Student: The target is a DUF4180 domain-containing protein from Intestinibacter, possibly just one domain of it.

Target sequence: MNYCNLTISIEDETGVMDAICQCFEHKTKNLMIDDKYLSDEFFDLKTGLAGICMQKFISYGIKAAVVLNRYDRVNDRFYELILELNKRDDFKFFNTLVEAQNHFNLTH

Starting nanobody, numbered sequentially: EVQLVESGGGLVQTGDSLRLSCAASGSLFNLVNEAWFRQAPGKQRELVARVFGNGILRYADFAKVRFTISRDTAKQTVYLQMSSLRPEDTAVYYCAVHTLTGMYWGQGTQVTVSS

Backbone model:
């Protein structure tokens, strides 16, 4: 399955738009995200960055798969969001790259 | 369909130590963290300690000195070593497992610390 690996840190709304542009440059709407490219602000729901990111990705048809490595950034409120999101196809979290790759293969 | 079983609670005296165990049955996939909570009579449930999937540990302020959380991955078991127990540690202790698809709770184990 064709997907783009994010190589730009998402630290603010500009970073969200840059990530979307990266997908279009690679002619895909499937975005693979290693969580090292997500800022600490993304995991703090009070900043609003995660909400902006998800809203923009939905608007531009981006399907995102996040590979989690820094589990300690997932507080209880963010954990509840993960449970909601993982019931859907458009923005999901995985423990491994292989699981994330399989997700893109199964949905296309 | 993960079931969690706590054990190791009981009645002890002030200054004693206890080791609580939480064993998971079934396969644990997609782990985010494992945690111990406690609930004293008339109080809200509170976090005691947490171990994340990457091995990082977090403790409530009251637990930092006297309690240690640890994980045995092969046994799918999480421990809470409690030392220098005080009457205010009396509570039902619950273990919880957070995965990417759901959260699971044990039934709780009673710890009673007499003066």
């Amino acid at each position: 399955m064709n997907y783009c690996n994010l190589t730009i840190s998402i630290e603010d709304e500009t970073g969200v738009m840059d990530a979307i542009c990266q997908c279009f440059e690679h002619k895909t709407k499937n975005l693979m995200i290693d969580d090292k490219y997500l800022s600490d602000e993304f995991f703090d729901l009070k900043t609003g960055l995660a909400g902006i990111c998800m809203q923009k990705f939905i608007s531009y048809g981006i399907k995102a798969a996040v590979v989690l490595n820094r589990y300690d950034r997932v507080n209880d409120r963010f954990y509840e969001l993960i449970l909601e999101l993982n019931k859907r196809d458009d923005f999901k979290f995985f423990n491994t790259l292989v699981e994330a790759q399989n997700h893109f293969n199964l949905t296309h | 369909e993960v079931q969690l079983v706590e054990s190791g609670g009981g009645l002890v005296q002030t200054g004693d130590s206890l080791r609580l165990s939480c064993a998971a049955s079934g396969s644990l996939f997609n782990l985010v963290n494992e945690a111990w909570f406690r609930q004293a009579p008339g109080k809200q449930r509170e976090l005691v300690a947490r171990v994340f999937g990457n091995g990082i540990l977090r403790y409530a302020d009251f637990a930092k000195v006297r309690f240690t959380i640890s994980r045995d991955t092969a046994k799918q078991t999480v421990y809470l070593q409690m030392s220098s127990l005080r009457p205010e540690d009396t509570a039902v202790y619950y273990c919880a497992v957070h995965t990417l698809t759901g959260m699971y709770w044990g039934q709780g184990t009673q710890v009673t610390v007499s003066s």

Tutor: Every structure and binding effect here is a computed estimate, not a measurement.

Student: Does Gly53→Glu in the binder's CDR2 weaken binding?

Tutor: Yes, the prediction is that it does, severely. Gly53 only grazes target Tyr71, and the mutant has no reliable pose. An acid may be unwelcome so near target Asp72, though that is an inference.

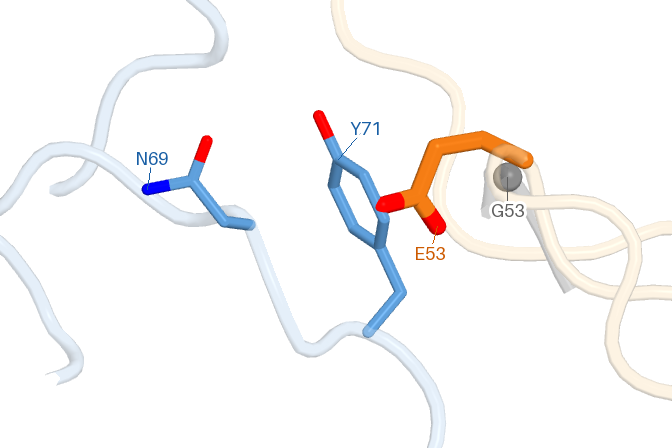
Gly53→Glu overlaid on the earlier pose near target Asn69 and Tyr71, with the old side chain gray, the new one orange and target residues blue. Each close-up shows one of several predicted models, with close polar atoms joined by dashes; the text follows the consensus of the predictions, so the two can differ.

Student: Could Thr101→Gln with Met103→Arg, in CDR3, boost binding?

Tutor: Yes, a boost is predicted, and this mutant becomes the incumbent. Position 101 brushes target Leu83 either way. Met103 hardly reaches target Tyr79, whereas Arg103 rests against it and forms a salt bridge with target Glu80. Arginine's long, positively charged side chain suits that pairing of ring and acid, although neither mutation is tested alone.

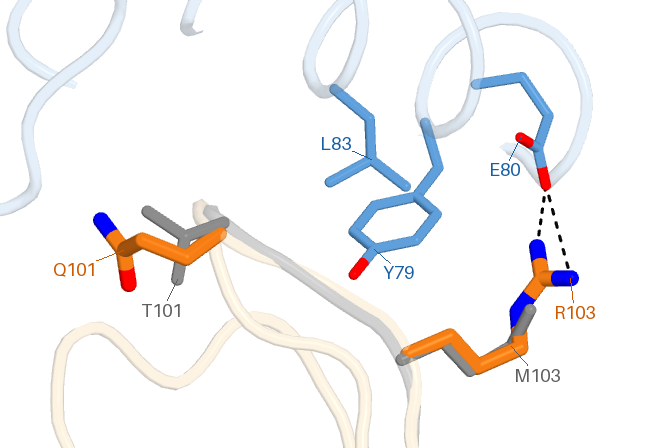
Met103→Arg and Thr101→Gln beside target Tyr79, Glu80 and Leu83.

Student: What do Arg50→His, Phe52→Trp and Thr99→Phe do to the strength of the complex?

Tutor: They are predicted to weaken it greatly, leaving no dependable pose. In the incumbent, Arg50 pairs with target Asp76, Phe52 lies against target Tyr71 and Asp72, and Thr99 makes a backbone hydrogen bond to target Tyr79. Histidine is shorter and mostly neutral, and the other two add bulk, so any could be responsible.

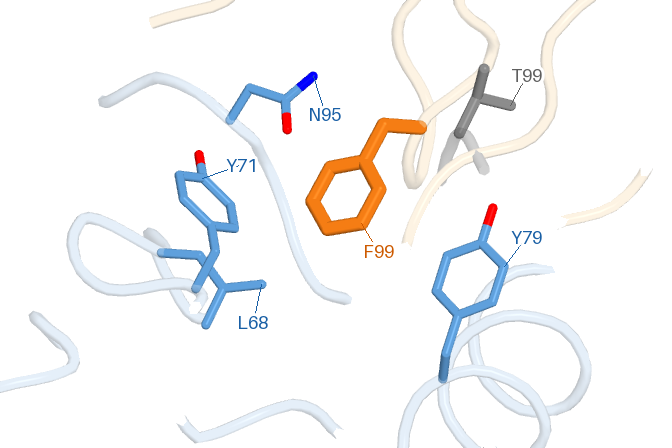
Thr99→Phe amid target Leu68, Tyr71, Tyr79 and Asn95.

Student: Describe how the mutant with Val32→Phe and Arg103→Lys binds compared with the incumbent.

Tutor: It is expected to bind more weakly. In CDR1, Val32 touches target Val74, and phenylalanine adds target Tyr71 and Tyr79. Lys103 keeps arginine's contacts. Elsewhere, binder Leu100 gains target Leu68, but binder Arg58 loses a hydrogen bond to the backbone of target Asp72. Perhaps the larger ring nudges the binder out of position.

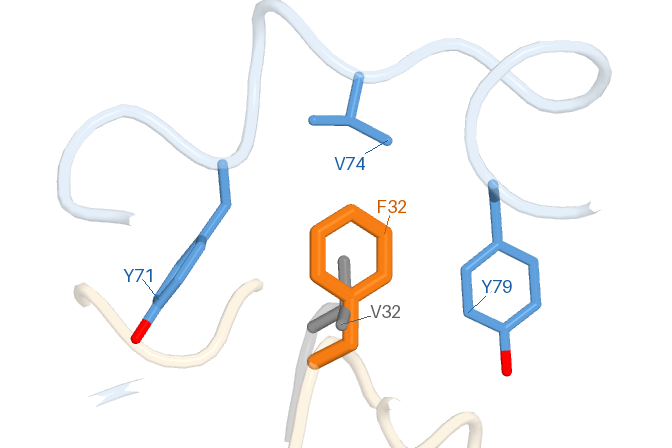
Val32→Phe with target Tyr71, Val74 and Tyr79.

Student: Following Leu31→Tyr and Asn54→Lys, how does the binder compare with the incumbent?

Tutor: Its predicted binding is much worse. Tyr31 gains a backbone hydrogen bond to target Asn95, as does binder Asn30. However, Asn54 sits against target Tyr71 and hydrogen-bonds to target Asp72, while lysine merely skims target Asn69. Binder Arg58 also loses its bond to that aspartate's backbone. A nearby acid apparently does not guarantee lysine a partner.

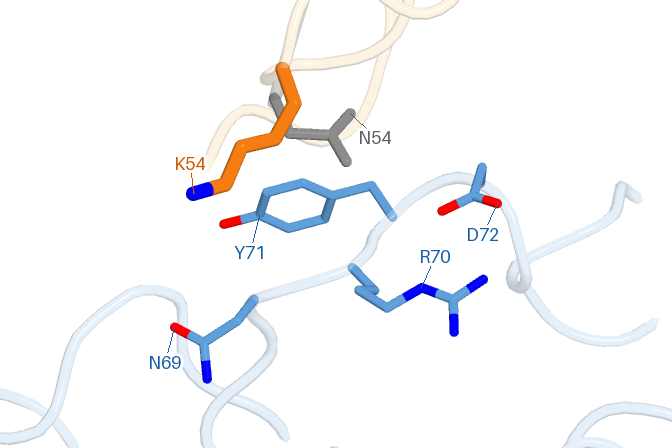
Asn54→Lys beside target Asn69, Arg70, Tyr71 and Asp72.

Student: Do Gly102→Ser and Arg103→Asn weaken binding?

Tutor: Yes, in the model they do. Ser102 preserves glycine's backbone hydrogen bond to target Tyr79. Asn103 still touches that ring but, being short and neutral, loses the salt bridge to target Glu80. That may contribute, though serine could carry its own cost.

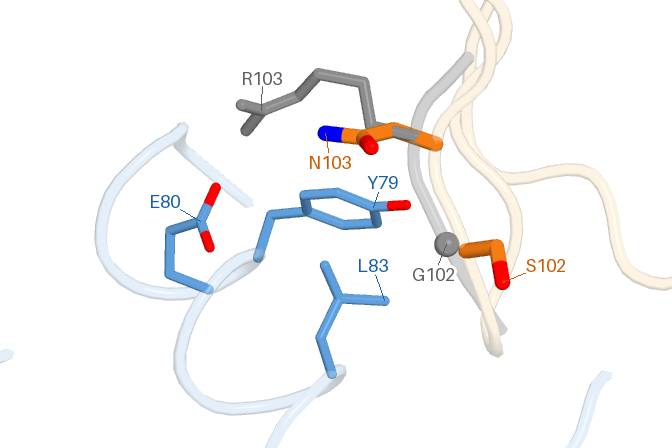
Arg103→Asn and Gly102→Ser near target Tyr79, Glu80 and Leu83.

Student: Could Asn30→Gln, Phe52→Asn and Gly53→Val boost binding?

Tutor: No, they are predicted to reduce it sharply. Gln30 turns faint contacts with target Asn95 and Glu99 into hydrogen bonds, and Val53 settles against target Tyr71. But position 52 loses target Asp72, as does binder Ile56, and binder Val32 leaves target Val74. Gains here and elsewhere seemingly cannot offset that looser fit.

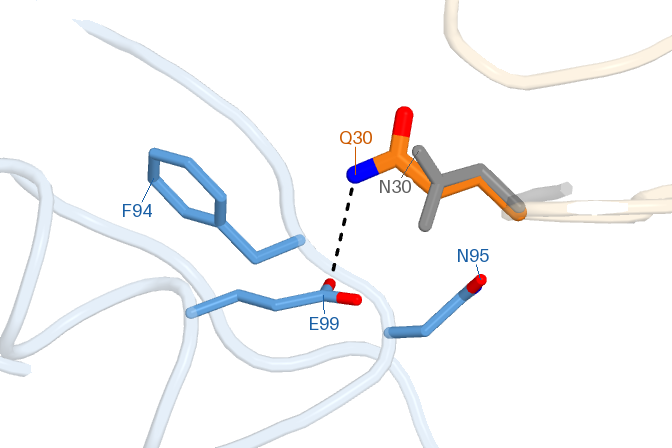
Asn30→Gln with target Phe94, Asn95 and Glu99.

Student: What do Asn54→Ser and His98→Ile do to the complex?

Tutor: They weaken it drastically in the prediction, and no convincing pose emerges. Serine may be too short to reproduce Asn54's hydrogen bond to target Asp72, and branched isoleucine may fit poorly where CDR3's flat His98 meets target Tyr79. The two effects cannot be separated.

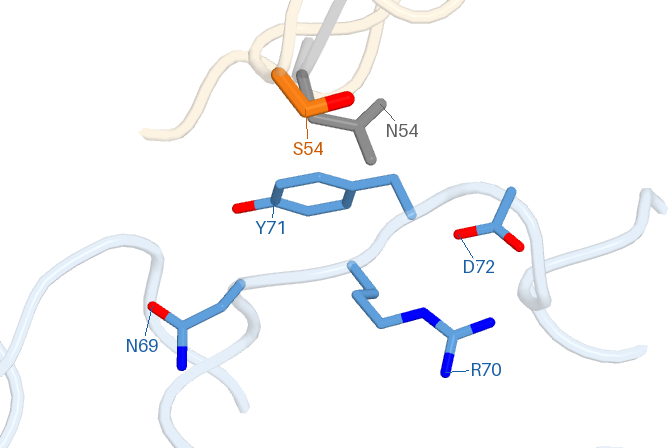
Asn54→Ser near target Asn69, Arg70, Tyr71 and Asp72.

Student: Describe how the Gly53→Lys mutant binds relative to the incumbent.

Tutor: It is predicted to bind more tightly and becomes the new incumbent. Lysine lies against target Tyr71, which glycine scarcely reaches. Binder Phe29 also gains a backbone hydrogen bond to target Asn95 and contact with target Glu99. As this is a lone mutation, the credit is lysine's. Since glutamate fares so badly here, positive charge near an acidic surface probably matters alongside length.

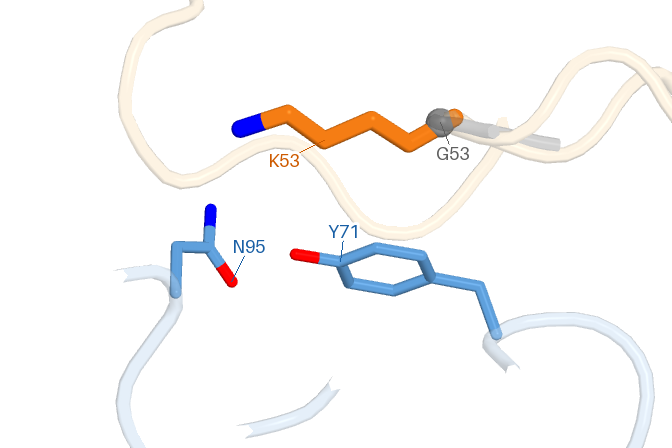
Gly53→Lys beside target Tyr71 and Asn95.

Student: Following Leu31→Tyr, Phe52→Tyr and Leu100→Ile, how does binding compare?

Tutor: It is computed to be far worse. Positions 31 and 52 keep their contacts. Ile100 retains the backbone hydrogen bond to target Asn86 and contact with target Phe94, but trades target Phe93 for Ile82. Binder Phe29 loses its bond to target Asn95. Leucine's shape may suit this hydrophobic patch better, but such modest shifts don't fully explain the drop.

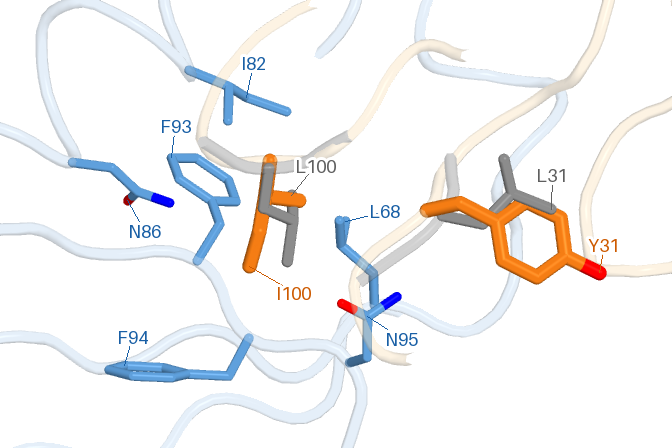
Leu100→Ile and Leu31→Tyr with target Leu68, Ile82, Asn86, Phe93, Phe94 and Asn95.

Student: Do Arg50→Lys and Asn54→Asp weaken binding?

Tutor: Yes, weaker binding is predicted. Lys50 maintains the salt bridge with target Asp76. Asp54 bonds to the backbone of target Tyr71, but replaces a hydrogen bond to target Asp72 with a close approach of two negative charges. Repulsion is a plausible cause, and binder Phe29's bond to target Asn95 also disappears.

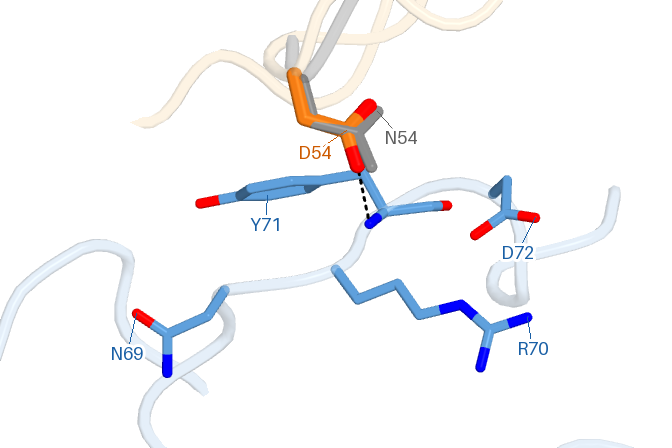
Asn54→Asp beside target Asn69, Arg70, Tyr71 and Asp72.

Student: Could Lys53→Asp with Ile56→Ser boost binding?

Tutor: No, a steep fall is expected, with no trustworthy pose. The pair removes the side chains resting on target Tyr71 and Asp72, respectively. It echoes the earlier result with an acid at 53, although shrinking position 56 may hurt too.

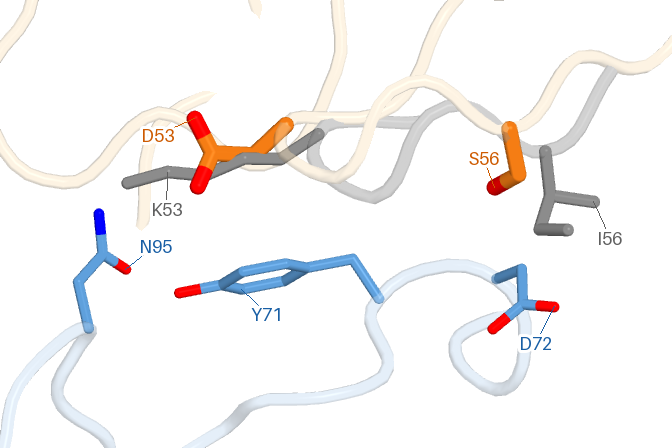
Lys53→Asp and Ile56→Ser near target Tyr71, Asp72 and Asn95.

Student: What do Phe52→Val, Thr99→Asn and Gly102→Leu do to the complex?

Tutor: They are predicted to weaken it heavily, and the binder's placement becomes uncertain. Valine offers less surface to target Tyr71 and Asp72. Thr99 and Gly102 both bond to target Tyr79 through their backbones, so new side chains might distort the loop that presents them.

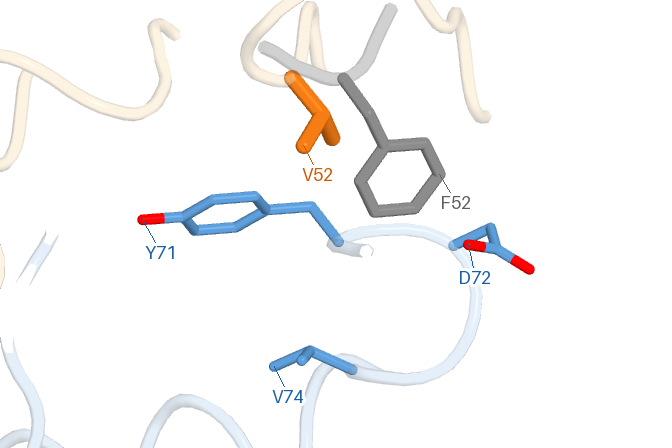
Phe52→Val with target Tyr71, Asp72 and Val74.

Student: Describe how the mutant with Val32→Ser, Phe52→Leu and His98→Val binds.

Tutor: Far more weakly than the incumbent, the model suggests, and without a credible pose. The original residues touch target Val74, Tyr71 with Asp72, and Tyr79, respectively. Serine gives up hydrophobic surface and the other two give up rings, so several contacts probably thin out together.

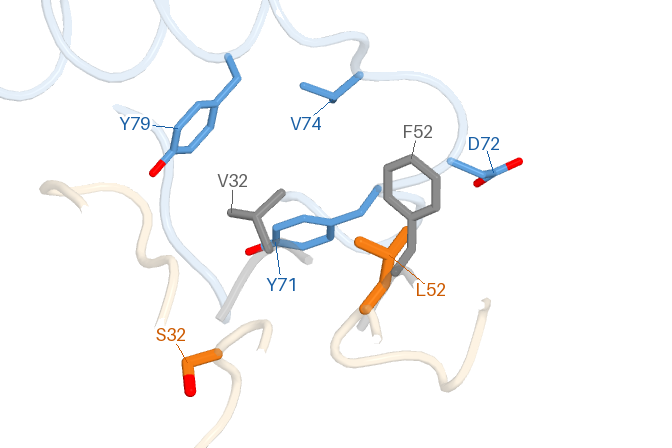
Phe52→Leu and Val32→Ser among target Tyr71, Asp72, Val74 and Tyr79.

Student: Following Phe29→Arg and Arg103→Tyr, how does the binder compare?

Tutor: It is predicted to bind comparably, so the incumbent stays. Arg29 loses the backbone bond to target Asn95 and only grazes target Glu99. Tyr103 exchanges target Tyr79 and Glu80 for Leu83. The salt bridge thus seems dispensable, perhaps because hydrophobic contact can substitute, though the two mutations could offset each other.

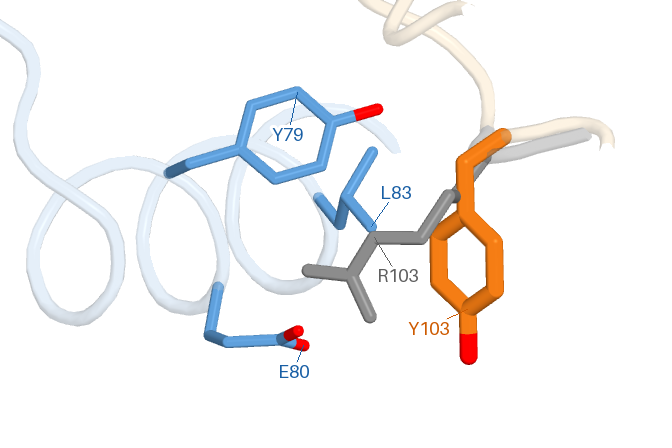
Arg103→Tyr beside target Tyr79, Glu80 and Leu83.

Student: Do Phe29→Ser, Phe52→Asn and Ile56→Lys weaken binding?

Tutor: Yes, greatly, according to the prediction. Ser29 keeps the backbone bond to target Asn95 but loses target Glu99. Asn52 touches only target Tyr71, Lys56 hardly meets target Asp72, and binder Asn54 trades its bond to that aspartate for one to the tyrosine's backbone. The grip around target Asp72 appears to slacken despite the added positive charge.

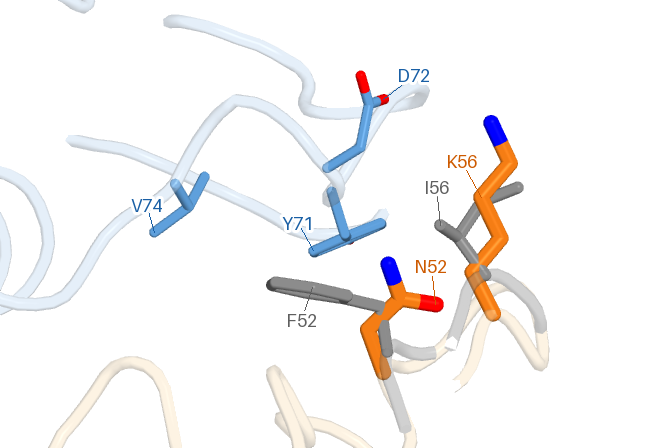
Phe52→Asn and Ile56→Lys near target Tyr71, Asp72 and Val74.

Student: Could Leu28→Ile, Ile56→Val and His98→Arg boost binding?

Tutor: Yes, stronger binding is predicted, making this the incumbent. Position 28 has no lasting target contact either way, and Val56 still rests on target Asp72. Arg98 keeps histidine's contact with target Tyr79 and adds a salt bridge to target Asp76. That is the likeliest source of the gain, though it is not isolated. Meanwhile, binder Phe29 loses its contacts and binder Val32 leaves target Val74.

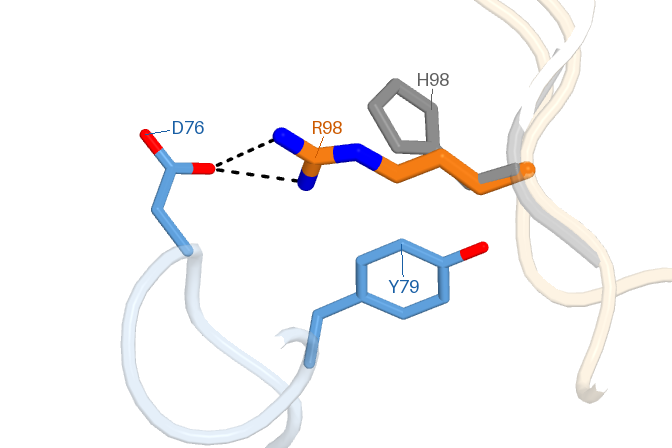
His98→Arg with target Asp76 and Tyr79.

Student: Which design is best overall?

Tutor: That one, which carries Leu28→Ile, Gly53→Lys, Ile56→Val, His98→Arg, Thr101→Gln and Met103→Arg. Its modelled interface is confident, and its predicted binding far exceeds the starting nanobody's.

Final sequence: EVQLVESGGGLVQTGDSLRLSCAASGSIFNLVNEAWFRQAPGKQRELVARVFKNGVLRYADFAKVRFTISRDTAKQTVYLQMSSLRPEDTAVYYCAVRTLQGRYWGQGTQVTVSS

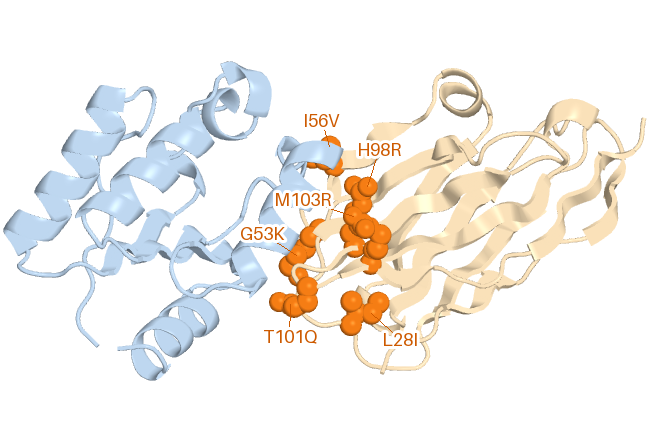
The whole final complex, with the target pale blue, the binder pale orange and side chains that differ from the start as orange spheres.

Student: What does this target want from a binder?

Tutor: The predictions favor well-placed positive charges facing its acids: binder Arg58 at target Asp72, Arg50 and Arg98 at target Asp76, and Arg103 at target Glu80, although tyrosine may serve at 103. Around target Tyr71 and Asp72, they favor Phe52, Lys53, a neutral hydrogen-bonding Asn54 and a hydrophobic residue at 56. Every mutant replacing Phe52 fares much worse, though each carries other mutations too.

They also favor keeping binder Leu100 against target Phe93 and Phe94, a compact Val32, and the backbone bonds from binder 99 and 102 to target Tyr79, 100 to target Asn86, and 30 and 31 to target Asn95. They argue against acids at binder 53 or 54, lysine at 54 or 56, small branched residues at 98, and extra contacts bought at the expense of the fit around target Asp72.